Side-chain swaps in an antibody against a DUF7508 protein

The starting design is an antibody Fv that sits on an acidic loop of a bacterial DUF7508 domain-containing protein.

Target: MAVRMTKSWRPLTALEVDGLAGHLGVFQLGNDDGDIVQIGCANARTRFGLREMLRAALAEPPHGATCFRIESTMAYRTRYTELLQAYWHDHATLPPGNDDDPDRLGRLRPA

Starting design: VH: EVQLVESGGGLVQPGGSLRLSCAASGFTFSSYSIHWVRQAPGKGLEWVASINLKRGSTSYADSVKGRFTISADTSKNTAYLQMNSLRAEDTAVYYCARARNSFDPDIYDYTLVYWGQGTLVTVSS VL: DIQMTQSPSSLSASVGDRVTITCRASQSIDSFLAWYQQKPGKAPKLLIYSASTLKSGVPSRFSGSRSGTDFTLTISSLQPEDFATYYCQQALSLPATFGQGTKVEIK

A model of the two together, with the target as the first chain:
């Protein structure tokens, strides 16, 4: 039913982030509590894709983020919506880092 | 900020009963598991019991099965440890702790991230 | 049940020393291992989870590693505030089980 990300979590450090490719895709940020605090994507407006997005998170970790995981995909918009829907299924809310998401909450709720 | 505050410890005779409380704040209480861990004077840590509020399941160490009951009142954000038929070897500081989530609700991680300061239970005649 | 065998039970060390504490699990626990520090009269404090991940705010002189079912906590240069008792814990399954502890004392 829910299509969660199954990629391994990596520490949010310069070493791990600088090793990323600049692909388009989706990411999740997590904390020491094992909570997902933000779900995002690297869309076509980024110059360096996921690496750029994660460098920004490293510089100012949203909501106490200490780790991340990524999924490279050209279908990043669809995948991003799927991950938010799976989170909503599990928690009945959005992650705290997604409170100002321009996507409407109605689009994210499962039918 | 996450806080866990234990209460209800004290001196009790063997065979007696005592109820410990763990008042929780700073997180969504029903989304995590709460654990009791005890430490006898001068000894190591021993896990005692847990309640998974999301799943509604409980688990107990063999040393306390049938004598201790863990429960919770989500309206008060409080977990309880009812201890019956107490023995001298139950003498310990009792800590309440909250486990990590594992990012995936189907996987459990029993790492205890937040701990209360403990409450002392002394079982002696 | 999964047994955790921790060694040594105690050690004496000086400020600046490299300290190594080991735990062995009786069966595979993947990387579900935590390390705690406890000072007298205080609750345990989480240092490391998932075998090697440092909790936020823990000094980088602490590190954890895994080789199969053998786990190691290392303090690269012992500081005065590091004199404490250290515990490992397997976090894979219930009952959660702890090592017996390692008391690190001033030499």
């Amino acid at each position: 039913m829910a299509v969660r990300m199954t990629k391994s979590w990596r520490p949010l450090t310069a070493l791990e982030v600088d090793g990323l490719a600049g692909h388009l895709g989706v990411f999740q940020l997590g904390n020491d509590d094992g909570d997902i605090v933000q779900i995002g994507c690297a869309n076509a407006r980024t110059r360096f894709g996921l690496r750029e997005m994660l460098r920004a998170a490293l510089a100012e970790p949203p909501h106490g983020a200490t780790c991340f995981r990524i999924e490279s995909t050209m279908a990043y918009r669809t995948r991003y919506t799927e991950l938010l829907q799976a989170y909503w299924h599990d928690h009945a809310t959005l992650p705290p880092g997604n409170d100002d998401d321009p996507d409407r909450l109605g689009r994210l709720r499962p039918a | 900020e996450v806080q866990l505050v234990e209460s209800g410890g004290g001196l009790v005779q063997p065979g007696g009963s005592l109820r410990l409380s763990c008042a929780a704040s700073g997180f969504t209480f029903s989304s995590y598991s709460i654990h009791w861990v005890r430490q006898a004077p001068g000894k190591g840590l021993e896990w005692v019991a847990s309640i998974n509020l999301k799943r509604g399941s409980t688990s107990y160490a063999d040393s306390v099965k049938g004598r201790f009951t863990i429960s919770a009142d989500t309206s008060k954000n409080t977990a309880y440890l009812q201890m019956n038929s107490l023995r001298a070897e139950d003498t310990a500081v009792y800590y309440c702790a909250r486990a990590r989530n594992s990012f995936d609700p189907d996987i459990y991680d029993y790492t205890l991230v937040y701990w209360g300061q403990g409450t002392l239970v002394t079982v002696s005649s | 049940d999964i047994q955790m065998t921790q060694s040594p039970s105690s050690l004496s060390a000086s400020v600046g020393d490299r300290v190594t504490i080991t735990c062995r699990a009786s069966q595979s626990i993947d990387s579900f291992l935590a390390w705690y520090q406890q000072k007298p009269g205080k609750a345990p404090k989480l240092l490391i989870y998932s075998a090697s991940t440092l909790k936020s705010g823990v000094p980088s002189r602490f590190s954890g590693s895994r080789s199969g079912t053998d786990f190691t906590l290392t303090i690269s240069s012992l500081q005065p505030e590091d004199f404490a008792t250290y515990y490992c814990q397997q976090a894979l399954s219930l009952p959660a089980t702890f090592g017996q502890g390692t008391k690190v004392e001033i030499k």

HC and LC mark the antibody's heavy and light chains, and residues without a prefix belong to the target. Numbering runs sequentially along each chain. All structures and changes in binding here come from computation, not measurement.

The loop presents D32, D33 and D35. LC Y49, LC S56 and HC R100 hydrogen-bond to D32, HC R98 forms a salt bridge with D33, and HC Y32 and HC N101 hydrogen-bond to D35. In CDR-H3, HC F103 lies against W9, G30, G34, D35, I36 and C67, while HC P105 rests on R4 and D90, and HC D106 pairs with R4. Each variant is made from, and compared with, the best design so far, called the incumbent.

1. Q: What do HC R100F and HC F103W do together? A: Predicted affinity falls sharply. The variant cannot be placed reliably, so its contacts are unknown. Phenylalanine cannot supply the arginine's hydrogen bond to the D32 backbone, and tryptophan may be too bulky for the patch around W9 and I36. Either swap could be responsible.

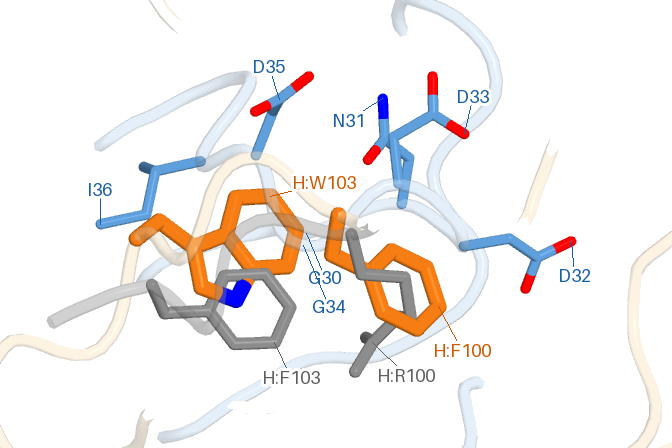
HC R100F and HC F103W overlaid on the incumbent's pose beside G30 through I36, with old side chains gray, new ones orange and target residues blue. These views use one predicted model apiece and draw its polar contacts as dashes; a bond that most other predictions lack is treated as absent in the text.

2. Q: How does the design respond to HC Y32R with HC N101K? A: The modelled interaction gets stronger, and this variant becomes the incumbent. Both old side chains made neutral hydrogen bonds to D35. Now HC R32, in CDR-H1, forms salt bridges with D33 and D35 and bonds to the D33 backbone, while HC K101 pairs with D35. Matching the loop's negative charge probably outweighs the hydrogen bonds lost from HC F103 to G34 and from HC Y114 to D33.

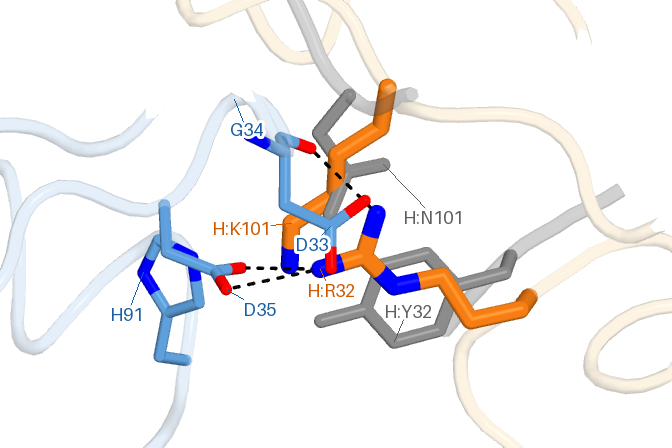
HC Y32R and HC N101K with D33, G34, D35 and H91.

3. Q: What follows from HC L53V and HC V113L? A: Predicted affinity rises, and both swaps are carried forward. HC position 53, in CDR-H2, has no lasting contact before or after. In CDR-H3, valine only grazed D32 and D33, whereas the longer leucine settles against both. HC K101 also gains a hydrogen bond to the G34 backbone. Closer packing is a plausible cause, though neither swap is tested alone.

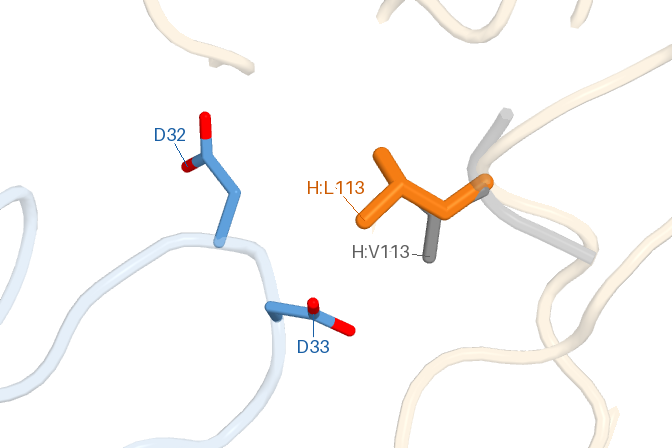
HC V113L beside D32 and D33.

4. Q: What about HC S102T with LC K55H? A: The pair is predicted to destabilize the complex greatly. The serine brushed G34 and the lysine lay against D32, but no dependable arrangement emerges for their replacements. Threonine's branch might distort CDR-H3, and histidine gives up reach and most of the positive charge.

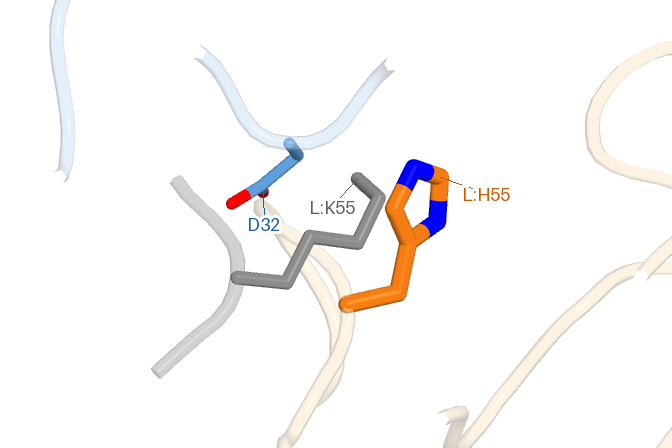
LC K55H next to D32.

5. Q: How do HC F103V and HC Y114D fare? A: The modelled interaction gets much weaker, and the binding position becomes uncertain. Valine probably cannot cover the broad patch that the phenyl ring occupied. The tyrosine only skimmed D33, but an aspartate there could repel it.

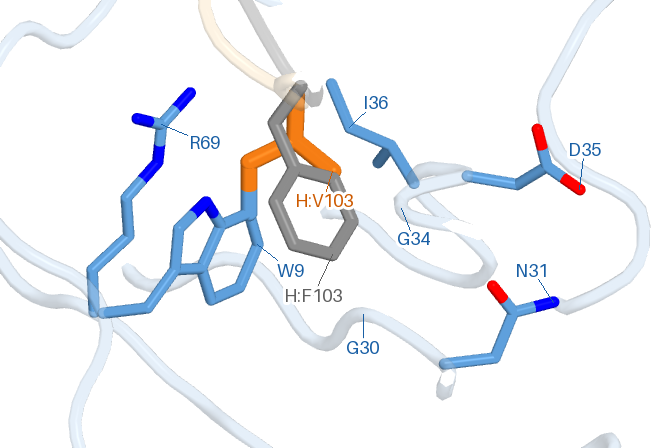
HC F103V with W9, G30, G34, D35 and I36.

6. Q: What happens with HC R32N and HC R98N? A: Predicted affinity drops steeply. Both arginines formed salt bridges with D33, and HC R32 also reached D35. The new geometry is unresolved, but short, neutral asparagines cannot replace those charge pairs.

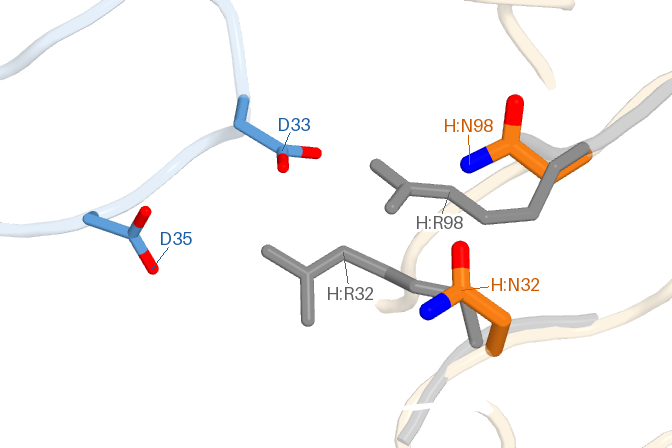
HC R32N and HC R98N superposed on the incumbent's pose, with D33 and D35.

7. Q: What is the effect of HC F103Y plus LC T53R? A: The pair is predicted to stabilize the complex and joins the incumbent. Tyrosine keeps the ring's packing and adds a hydrogen bond to the N31 backbone, presumably through its hydroxyl. In CDR-L2, threonine hardly reached P11 and T66, while arginine rests against C67. The salt bridge from HC D106 to R4, which had lapsed, returns, and LC K55 loosens from D32. Either swap may contribute.

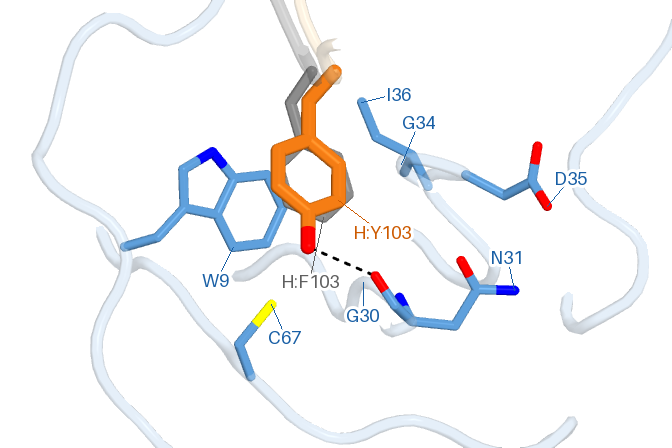
HC F103Y among W9, N31, I36 and C67.

8. Q: How do LC K55R and LC S56Y compare? A: Predicted affinity is essentially unchanged, so the incumbent stays. Arginine, like lysine, scarcely meets D32. The hydrogen bond from LC position 56 to D32 uses the antibody's backbone and survives the swap. The tyrosine adds packing against T66, with no evident net benefit.

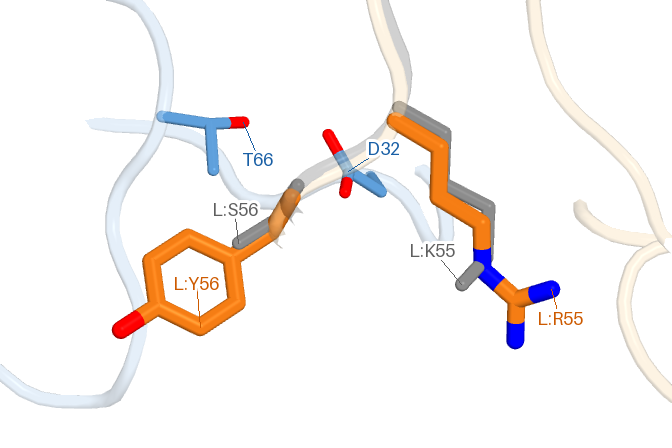
LC K55R and LC S56Y near D32 and T66.

9. Q: What comes of HC R32Y with HC K101N? A: The modelled interaction weakens greatly, leaving no trustworthy placement. Restoring these neutral residues removes their positions' salt bridges to D33 and D35, which supports a role for positive charge. The starting design docked with these same residues, however, so the contacts do not fully explain the size of the fall.

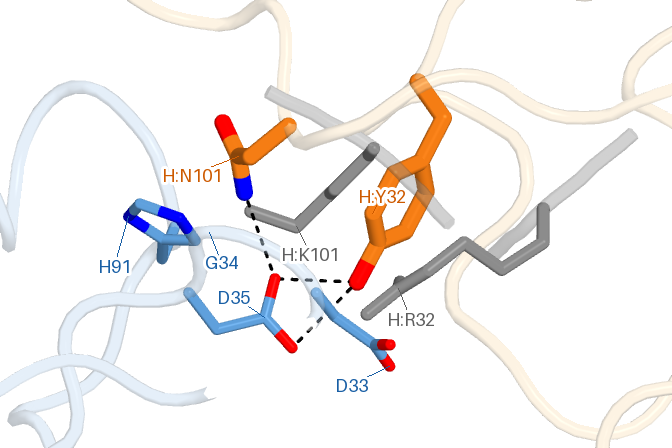
HC R32Y and HC K101N alongside D33, G34, D35 and H91.

10. Q: And HC R100Q with HC Y103F? A: Predicted affinity falls a long way, and the new contacts cannot be read with confidence. Phenylalanine lacks the hydroxyl thought to bond to N31, yet it served in earlier incumbents. Suspicion therefore leans toward losing HC R100, which bonded to the D32 backbone and lay along D33.

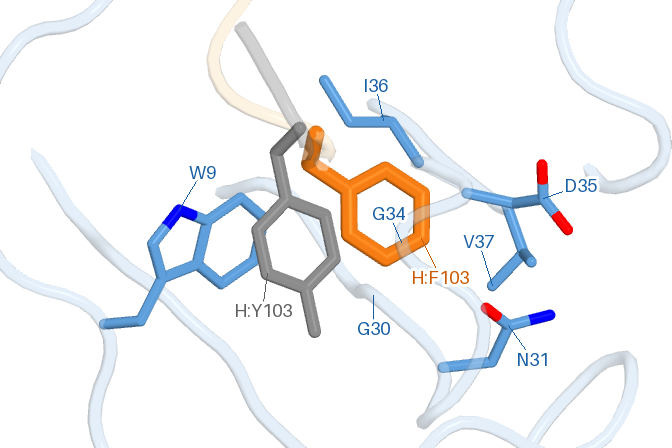
HC Y103F laid onto the incumbent's pose, with W9, N31 and I36.

11. Q: What do HC R32K and HC D104G bring? A: They are predicted to destabilize the complex severely, with no settled binding mode. Lysine keeps the charge but may not span D33 and D35 as arginine's forked tip does. HC D104 made only glancing contact with R4, but glycine could make CDR-H3 too flexible. The two effects cannot be separated.

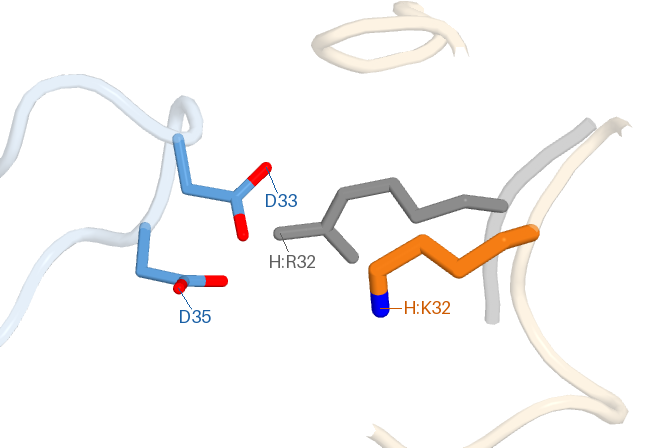
HC R32K overlaid on the incumbent's pose near D33 and D35.

12. Q: Where do HC R32S and LC R53Y lead? A: To a far weaker modelled interaction, whose geometry is unclear. Serine cannot maintain the salt bridges to D33 and D35, and tyrosine replaces the arginine resting on C67. Both swaps remove positive charge near an acidic site, a likely cost.

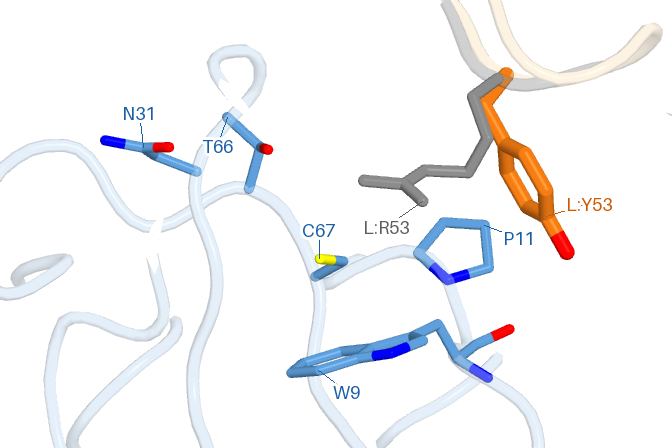
LC R53Y set onto the incumbent's pose, with P11, T66 and C67.

13. Q: What results from HC Y103D and HC Y114V? A: Predicted affinity falls heavily. Aspartate touches and hydrogen-bonds to W9 but abandons the rest of the ring's patch, and valine loses the tyrosine's faint contact with D33. HC K101 trades its bond to the G34 backbone for one to H91, and HC D106 parts from R4. The new hydrogen bonds apparently cannot make up for broad aromatic packing.

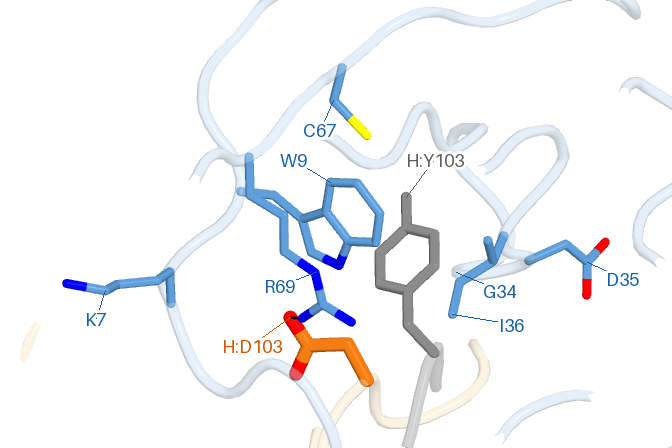
HC Y103D with W9, G34, D35, I36 and C67.

14. Q: How does HC R100N combine with HC K101N? A: The modelled interaction becomes much weaker. These neighbors together gripped the stretch from D32 to D35, and the variant has no reliable fit. Asparagines probably lack both the reach and the charge that suit this stretch.

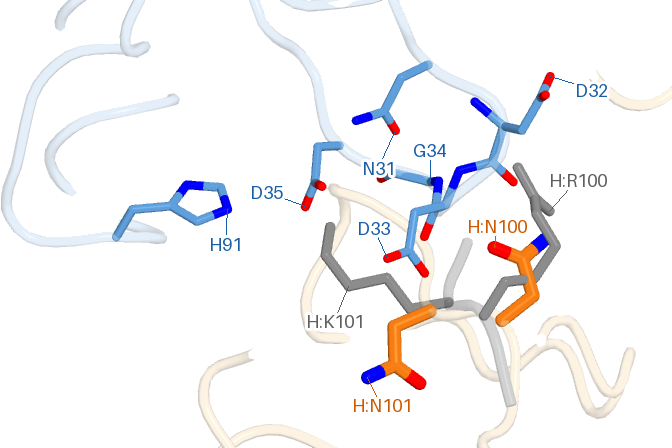
HC R100N and HC K101N superposed on the incumbent's pose beside N31 through D35.

15. Q: What changes with HC L113Y and LC Y49F? A: Predicted affinity falls. The leucine, by now packed against D33 alone, gives way to a tyrosine against D32. In the framework, LC F49 still touches D32 but has no hydroxyl to bond with it. That loss or the shifted packing may be the cause, even though LC R53 gains a salt bridge to D32 and a hydrogen bond to T66.

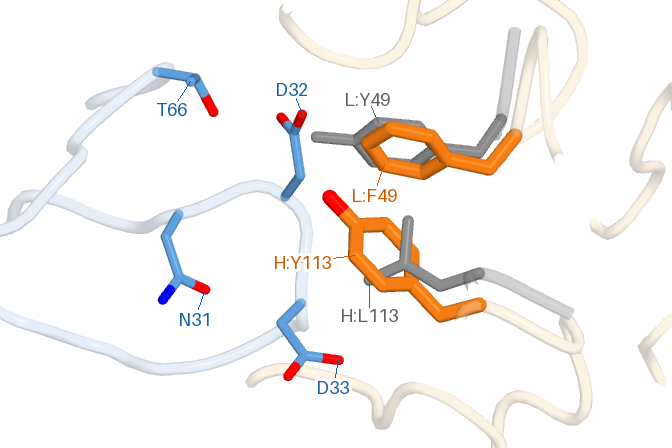
HC L113Y and LC Y49F with N31, D32, D33 and T66.

16. Q: How does HC L113F do alongside LC S56Y? A: The variant is predicted to destabilize the complex greatly, and its placement is doubtful. LC S56Y was tolerated in variant 8, which suggests that phenylalanine fits poorly where leucine met D33. The contacts do not explain why the variant with tyrosine there suffers less.

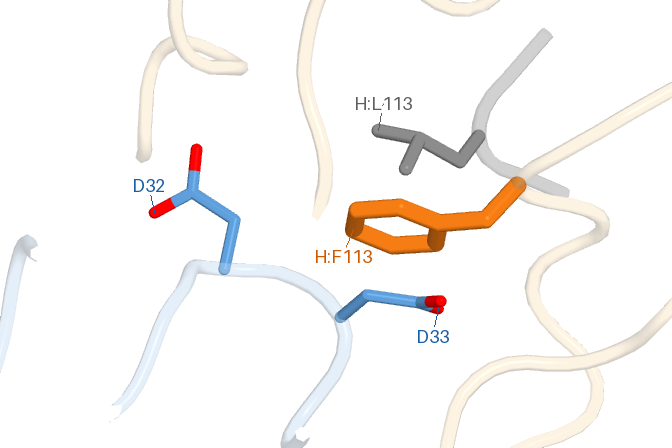
HC L113F near D32 and D33.

17. Q: What is the outcome of HC Y103R with HC Y110G? A: Predicted affinity drops sharply, and no clear docking emerges. Arginine probably cannot reproduce the ring's fit against W9, I36 and C67, despite the acids nearby. HC Y110 had no persistent target contact, but glycine there might unsettle CDR-H3.

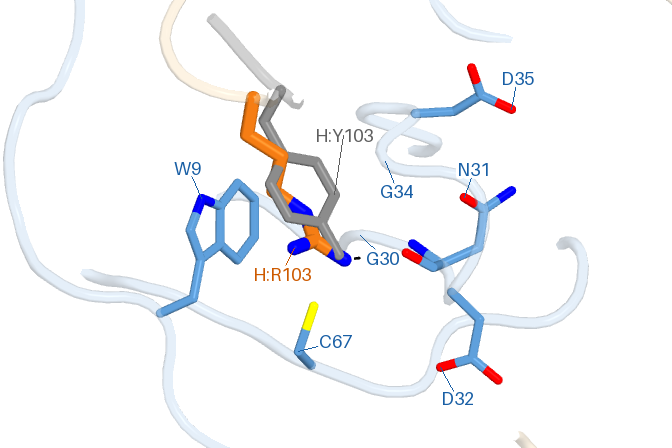
HC Y103R among W9, N31, D32, D35 and C67.

The best design is variant 7, with predicted affinity far above that of the start and a confidently modelled interface. It carries HC Y32R, HC L53V, HC N101K, HC F103Y, HC V113L and LC T53R.

Final design: VH: EVQLVESGGGLVQPGGSLRLSCAASGFTFSSRSIHWVRQAPGKGLEWVASINVKRGSTSYADSVKGRFTISADTSKNTAYLQMNSLRAEDTAVYYCARARKSYDPDIYDYTLLYWGQGTLVTVSS VL: DIQMTQSPSSLSASVGDRVTITCRASQSIDSFLAWYQQKPGKAPKLLIYSASRLKSGVPSRFSGSRSGTDFTLTISSLQPEDFATYYCQQALSLPATFGQGTKVEIK

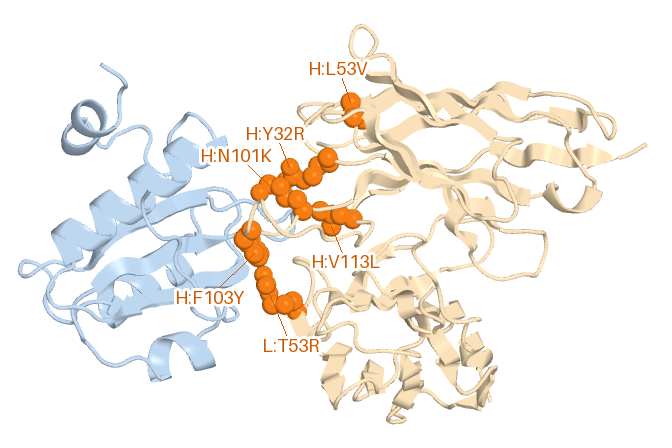
The whole final complex, with the target pale blue, the antibody pale orange and side chains that differ from the start as orange spheres.

The predictions favor long, positive side chains around D32, D33 and D35: arginine at HC 32, HC 98 and HC 100, and lysine at HC 101. They also favor a six-membered aromatic ring at HC 103, where tyrosine covers the W9 patch and bonds to N31. Support comes from HC L113 against D33, LC Y49 and the LC S56 backbone at D32, LC R53 on C67, and HC P105 and HC D106 at R4. Because the swaps come in pairs, these individual preferences remain inferences. The predictions argue against shortening or neutralizing the basic residues, putting small or charged side chains at HC 103, placing aromatics at HC 113, and introducing glycine into CDR-H3.